Biochemist: Which surface of the target, high mobility group protein B1, does this minibinder cover?

The target sequence: MGKGDPKKPRGKMSSYAFFVQTCREEHKKKHPDASVNFSEFSKKCSERWKTMSAKEKGKFEDMAKADKARYEREMKTYIPPKGETKKKFKDPNAPKRPPSAFFLFCSEYRPKIKGEHPGLSIGDVAKKLGEMWNNTAADDKQPYEKKAAKLKEKYEKVRSMVCLVVADDT

The starting binder: SAEEVRMELINAAATIIEKSGVPKEDAIDVLYYMLEEDADGYSDEEIDDIKEDLVIKVDIMVENQ

Here is the predicted structure of the unmutated complex.
Amino acid sequence: MGKGDPKKPRGKMSSYAFFVQTCREEHKKKHPDASVNFSEFSKKCSERWKTMSAKEKGKFEDMAKADKARYEREMKTYIPPKGETKKKFKDPNAPKRPPSAFFLFCSEYRPKIKGEHPGLSIGDVAKKLGEMWNNTAADDKQPYEKKAAKLKEKYEKVRSMVCLVVADDT
Amino acid sequence: SAEEVRMELINAAATIIEKSGVPKEDAIDVLYYMLEEDADGYSDEEIDDIKEDLVIKVDIMVENQ
């Protein structure tokens, strides 16, 4: 996914990411044609990881350390394409991708969930917001979808005007 | 910890994508937003690393959908 520059080095993998990859490879080997229930798979991975000893986790931590060194080495020679920085600085004047309806919903309700359930983690708050969105009737989703569509049109209009202005300099 | 945050984000992404039916890009956008709102104590580089790690894990999970 995240397809940008094919020459850009692969991002750093954490120890848990290597563990998840190993779990996914084991599942593929045992059940090469089976689909995956993603939420159950992710839950099983996290449960296994939490019960593993520090010694057992150590091999994945070694993998992550080696991968960090690989990433740092490769990034020293990487030349980003025109218009992209090495994530050092964002152009504050560049148009941002427009928010989705789900994003608008979440931004409205996140403070309420945090206030009502101050002990919830980032993941638990996100899961609750997703559940709320899934349970929201289509009529109640429509204001968010309408606002997201308006913001998308505005974003595309600004982008087109920037291109038009550049072309008029001929 | 950063490890716990990474684990929580992928679990949340998997749950949202499967149960809420939103596109993976939209789920990732929301998780990025929430990470930035709750990222007290993390540098910008650490936040970027957590974000890149999340995308990789989501891709691993959905690759054979």
């Amino acid at each position: 996914m995240g397809k940008g520059d094919p020459k850009k080095p692969r991002g750093k993998m954490s120890s848990y990411a290597f563990f998840v990859q190993t779990c996914r490879e084991e599942h593929k080997k045992k059940h090469p044609d089976a689909s995956v229930n993603f939420s159950e798979f992710s839950k099983k991975c996290s449960e296994r990881w939490k019960t593993m000893s520090a010694k057992e986790k150590g091999k994945f931590e070694d993998m992550a350390k080696a991968d960090k060194a690989r990433y740092e080495r490769e990034m020293k020679t990487y030349i980003p394409p025109k218009g992209e920085t090495k994530k050092k600085f964002k152009d504050p004047n560049a148009p941002k991708r427009p928010p989705s309806a789900f994003f608008l919903f979440c931004s409205e309700y996140r403070p309420k969930i945090k206030g009502e359930h101050p002990g919830l983690s980032i993941g638990d708050v996100a899961k609750k917001l997703g559940e709320m969105w899934n349970n929201t009737a289509a009529d109640d989703k429509q204001p968010y979808e309408k606002k997201a569509a308006k913001l998308k049109e505005k974003y595309e209009k600004v982008r087109s005007m920037v291109c038009l202005v550049v072309a008029d300099d001929t | 910890s950063a490890e716990e945050v990474r684990m929580e984000l992928i679990n949340a992404a998997a749950t949202i994508i499967e149960k809420s039916g939103v596109p993976k890009e939209d789920a990732i956008d929301v998780l990025y937003y929430m990470l930035e709102e709750d990222a007290d104590g993390y540098s910008d580089e650490e936040i970027d690393d957590i974000k890149e790690d999340l995308v990789i894990k989501v891709d691993i999970m959905v690759e054979n959908q």

Structural biologist: Its three helices cover helical faces and nearby loops of both HMG boxes, where aromatic and aliphatic patches lie among serines, lysines and arginines. Every structure and binding outcome here comes from prediction, with nothing measured. Each design edits the reference, meaning the best binder so far, and only an improvement is carried forward.

Biochemist: Is the D53N design predicted to bind less well than the starting reference?

Structural biologist: Yes, far less well. In binder helix 3, D53 hydrogen-bonds to the side chain and backbone of target S14. With asparagine, the binder cannot be placed reliably, which suggests that this loop needs the charged acceptor.

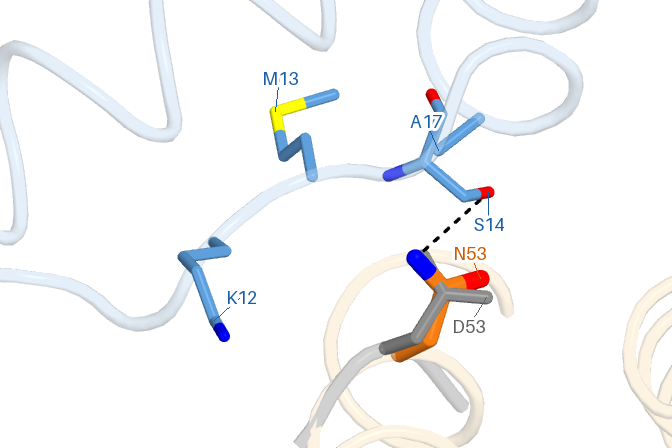
D53N beside target K12, M13 and S14, with the old side chain gray, the new one orange and target residues blue. These views use one predicted model apiece and draw its polar contacts as dashes; the text counts only contacts that most of the models share.

Biochemist: Should E18Q count as a predicted gain in binding?

Structural biologist: Yes, and it becomes the reference. In binder helix 1, E18 hydrogen-bonds to target N37, S39 and the backbone of F38. Glutamine keeps only the F38 bond and rests against N37 and S39, while binder T15 picks up a bond to S39. Binder E8 and M61 also gain bonds to target S121 and R24, respectively. A neutral amide may suit this uncharged patch better.

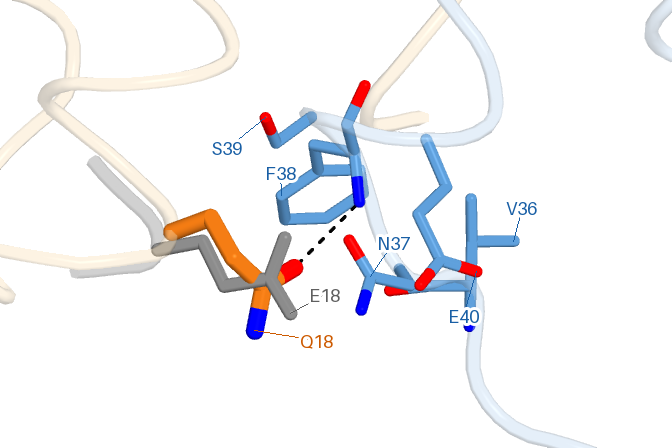
E18Q beside target N37, F38 and S39.

Biochemist: Will K19Q, L31F, D38R and K57W together strengthen modelled binding?

Structural biologist: No, it is far weaker, with no dependable placement. In the reference, binder K19, L31 and K57 lie by target N134, A126 and A17, respectively, and binder D38 forms salt bridges with target R110 and K114. Arginine there plausibly brings repulsion, but no edit can be blamed alone.

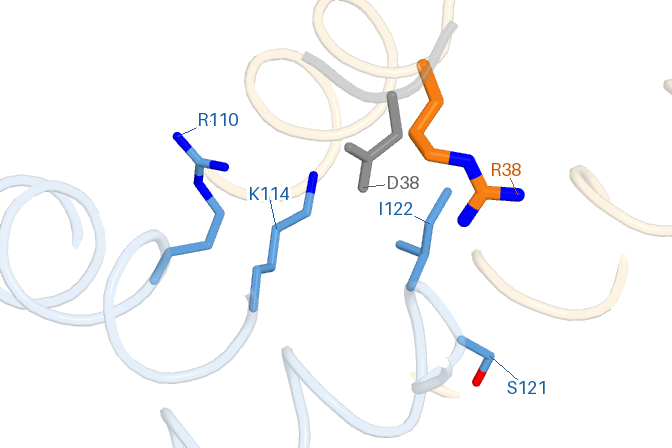
D38R beside target R110, K114 and I122.

Biochemist: Is a design with E3Q, D38F, D48E and I56V expected to bind less well than the reference?

Structural biologist: Yes, far less well, and its position is uncertain. The edits remove the charge of binder D38 and alter E3, which bonds to target W49, and I56, which lies against target G11 and M13. Binder D48 has no lasting contact. Lost salt bridges are one possible cause among several.

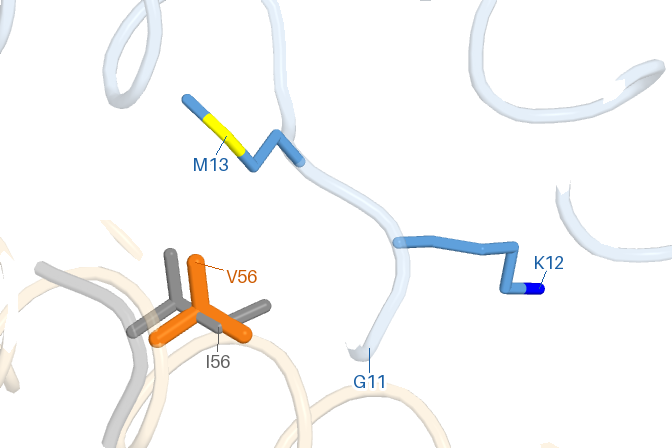
I56V beside target G11, K12 and M13.

Biochemist: Does I60M qualify as a computed gain in binding?

Structural biologist: No, as a large loss. In binder helix 3, I60 sits against target V20 and Q21. Methionine keeps only Q21, and the backbone of binder M61 loses its bond to target R24. A flexible chain may fill this spot less snugly than a branched one.

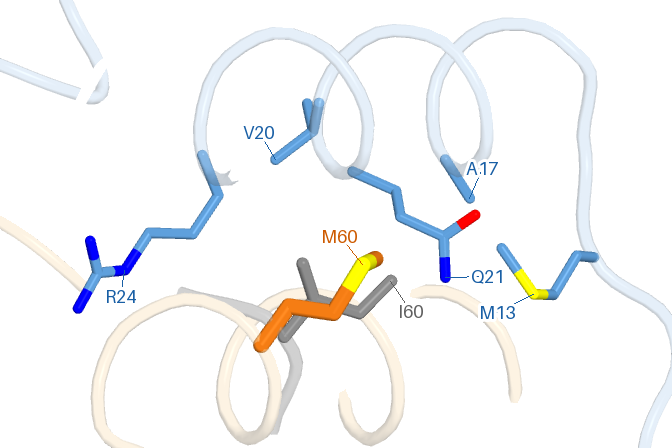
I60M beside target V20, Q21 and R24.

Biochemist: Will Y33W let the modelled binder engage more strongly?

Structural biologist: No, less strongly. In binder helix 2, Y33 lies across target F103, S107 and R110. Tryptophan keeps these and adds C106, but binder D38 leaves target I122 and binder E8 loses its bond to target S121. The larger ring may disturb the surrounding fit.

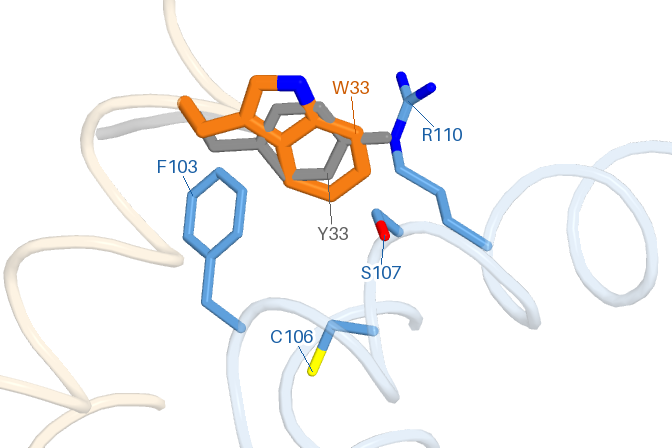
Y33W beside target F103, C106, S107 and R110.

Biochemist: Does D49G weaken predicted binding?

Structural biologist: Yes, greatly. Binder D49 forms a salt bridge with target K12, whereas glycine makes no lasting contact. Binder D53 also loses its bond to the backbone of target S14. Besides removing a charge pair, glycine probably loosens helix 3.

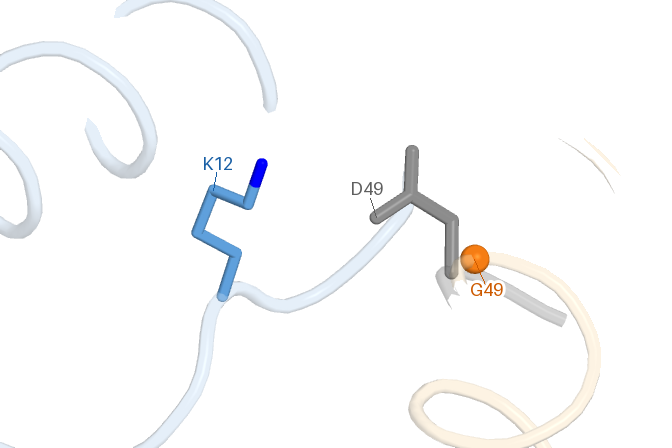
D49G beside target K12.

Biochemist: Should A27Y be considered a gain in computed binding?

Structural biologist: No, it loses a great deal. Alanine and tyrosine alike only graze target F102 from helix 2. Elsewhere, binder I16 leaves target A126 and binder S20 loses its bond to target G130, so the added bulk may displace helix 1.

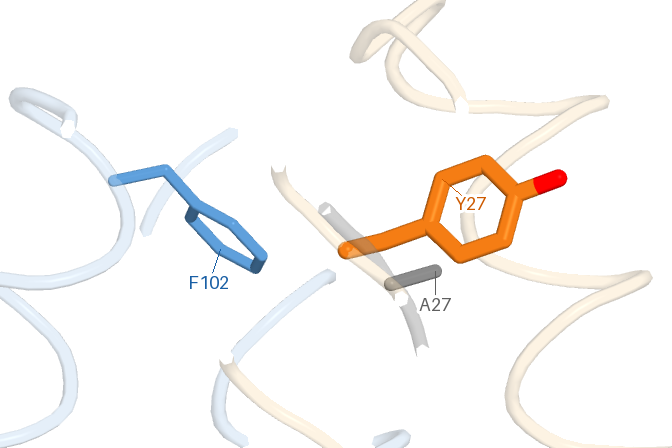
A27Y beside target F102.

Biochemist: Will L9P give a stronger predicted hold?

Structural biologist: No, a far weaker one. Binder L9 just brushes target I122, and proline has no stable contact. The binder shifts, losing the bond from its E3 to target W49 and the packing of its M7 against target K50. Proline lacks a backbone hydrogen-bond donor and likely distorts helix 1.

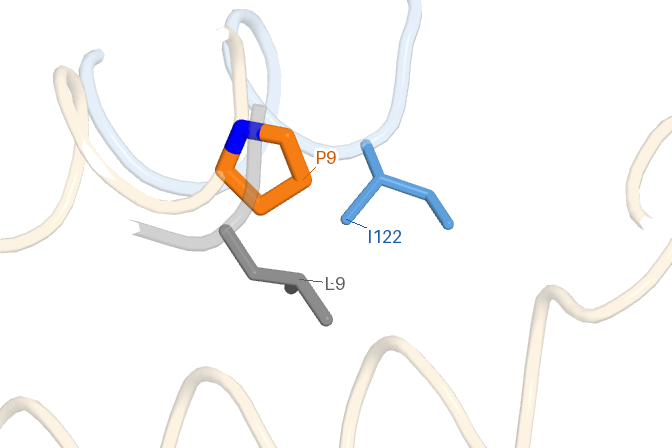
L9P beside target I122.

Biochemist: Is the E8N design modelled to bind less well?

Structural biologist: Yes, less well. In binder helix 1, E8 hydrogen-bonds to target S121. Asparagine retains that bond and adds packing and a backbone bond at target G123. These contacts do not explain the decline.

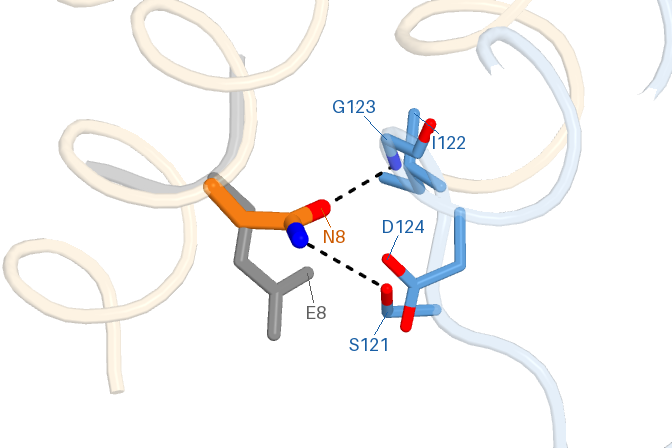
E8N beside target S121 and G123.

Biochemist: Is I60L a gain-of-binding edit in the predictions?

Structural biologist: No, it loses heavily. Leucine trades target V20 and Q21 for M13 and A17, and binder D49 loses its salt bridge to target K12. As methionine also fares badly, isoleucine's shape, branched next to the backbone, seems to matter beyond its hydrophobicity.

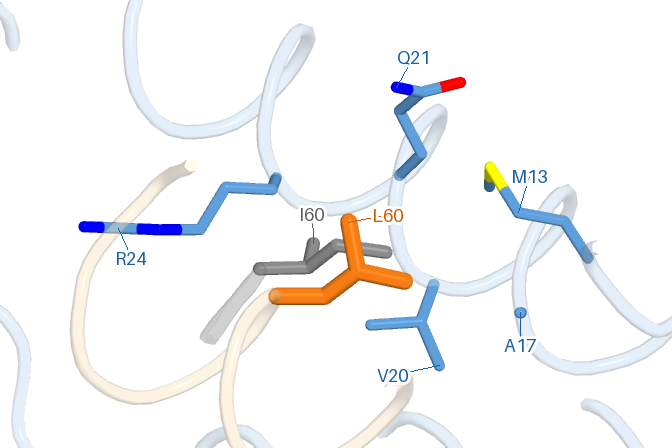
I60L beside target M13, A17, V20 and Q21.

Biochemist: Will E8Q, Q18L, E45R and E63R tighten computed binding?

Structural biologist: No, it is much weaker. Binder Q8 rests against target I122 and G123 instead of bonding to S121. Binder L18 gives up target N37 through S39, binder R63 loses the salt bridge to target K28, and binder R45 merely skims target Y71. Lost polar contacts could explain this, though the edits cannot be separated.

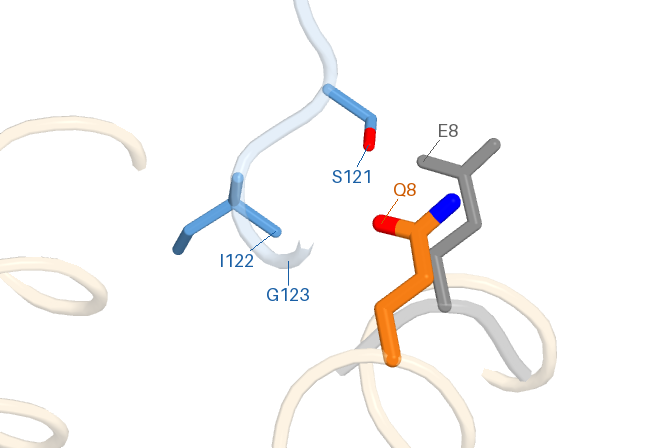
E8Q beside target S121, I122 and G123.

Biochemist: Does T15Y lower predicted binding relative to the reference?

Structural biologist: No, it improves it, and joins E18Q in the new reference. In binder helix 1, T15 bonds to target S39 and touches K127. Tyrosine keeps only the K127 contact. Its broad ring may cover the lysine's hydrocarbon stem better.

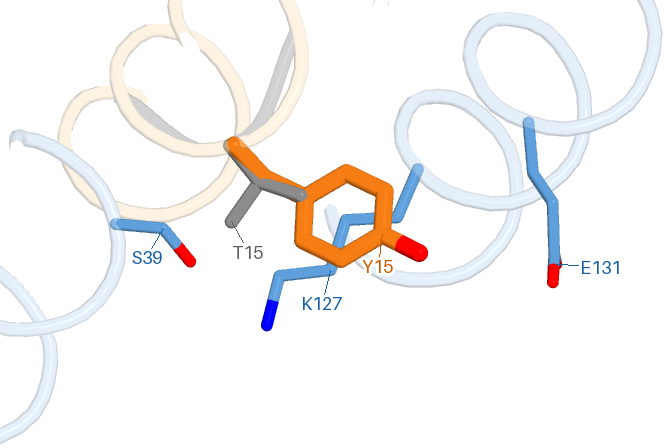
T15Y beside target S39, K127 and E131.

Biochemist: On this reference, should I60M count as a modelled gain?

Structural biologist: No, again a large loss. Isoleucine touches target V20, Q21 and R24, but methionine only Q21, and binder E63 loses its salt bridge to target K28. That supports a need for isoleucine's shape.

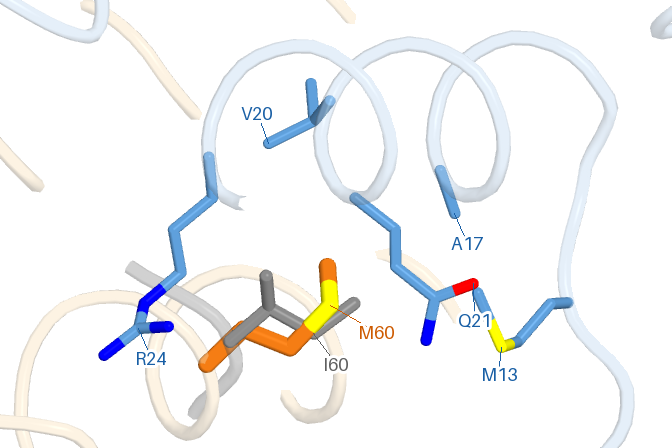
I60M beside target V20, Q21 and R24.

Biochemist: Is K19Y expected to engage the target more strongly?

Structural biologist: No, about as strongly, so the reference stays. Near the end of binder helix 1, K19 scarcely reaches target N134. Tyrosine bonds to N134 through its backbone and leans on target S39, without evident benefit.

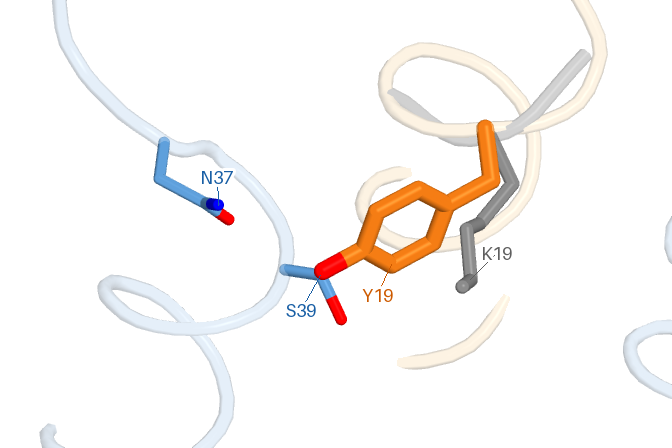
K19Y beside target N37 and S39.

Biochemist: Is the K19E design predicted to bind less well?

Structural biologist: Yes, far less well. Glutamate only brushes target S39 and N134, so contacts explain little. Since tyrosine is tolerated, adding negative charge is a likelier cause than losing lysine.

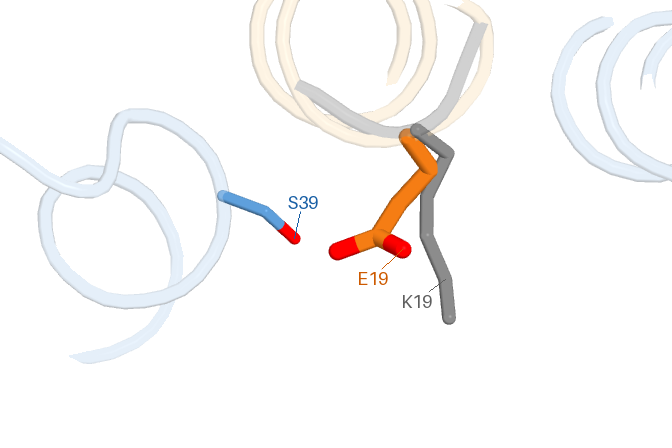
K19E beside target S39.

Biochemist: Do N11D, E52Y, K57V and M61L amount to a computed gain in binding?

Structural biologist: Yes, and all are kept. Binder D11 preserves the hydrogen bonds to target S42 and S46. In helix 3, binder Y52 adds a bond to the backbone of target G11 and packing against K12. Binder V57 reaches target V20 as well as A17. Binder L61 keeps target F41, exchanging F38 and R24 for V20 and S42. Better hydrophobic cover of V20 may help, but no edit earns the credit alone.

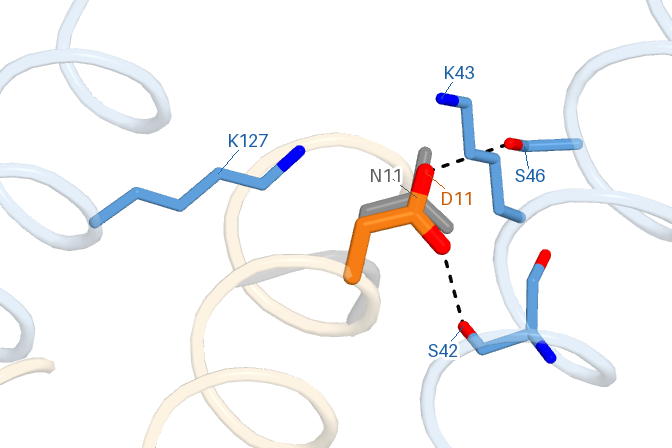
N11D beside target S42, K43 and S46.

Biochemist: Which design is best overall?

Structural biologist: This last one, carrying N11D, T15Y, E18Q, E52Y, K57V and M61L. It is predicted to bind far better than the start, with a confidently modelled interface.

Its sequence: SAEEVRMELIDAAAYIIQKSGVPKEDAIDVLYYMLEEDADGYSDEEIDDIKYDLVIVVDILVENQ

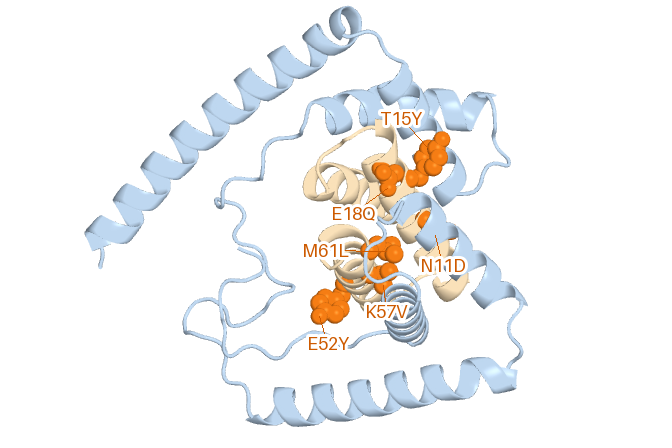
The final complex, with the target pale blue, the binder pale orange and side chains that differ from the start as orange spheres.

Biochemist: What does this target want from a binder?

Structural biologist: The predictions favor fitted hydrophobic packing on both boxes. On the first, binder M7 meets target Y16 and W49, while binder V57, I60 and L61 cover the area around target V20, with isoleucine preferred at 60. On the second, binder I16, V30, Y33 and M34 cover the patch around target F102, F103 and I122, and a tyrosine at binder position 15 lies against target K127.

Around these patches, they favor acids at binder positions 29, 37, 38 and 49, facing target R97, R110, K114 and K12. Hydrogen bonds come from binder D53 at target S14, binder D11 at target S42 and S46, and a neutral amide at binder position 18.

They disfavor proline at binder position 9, glycine at 49, asparagine at 8 or 53, glutamate at 19 and extra bulk at 27 or 33, even where such edits add contacts.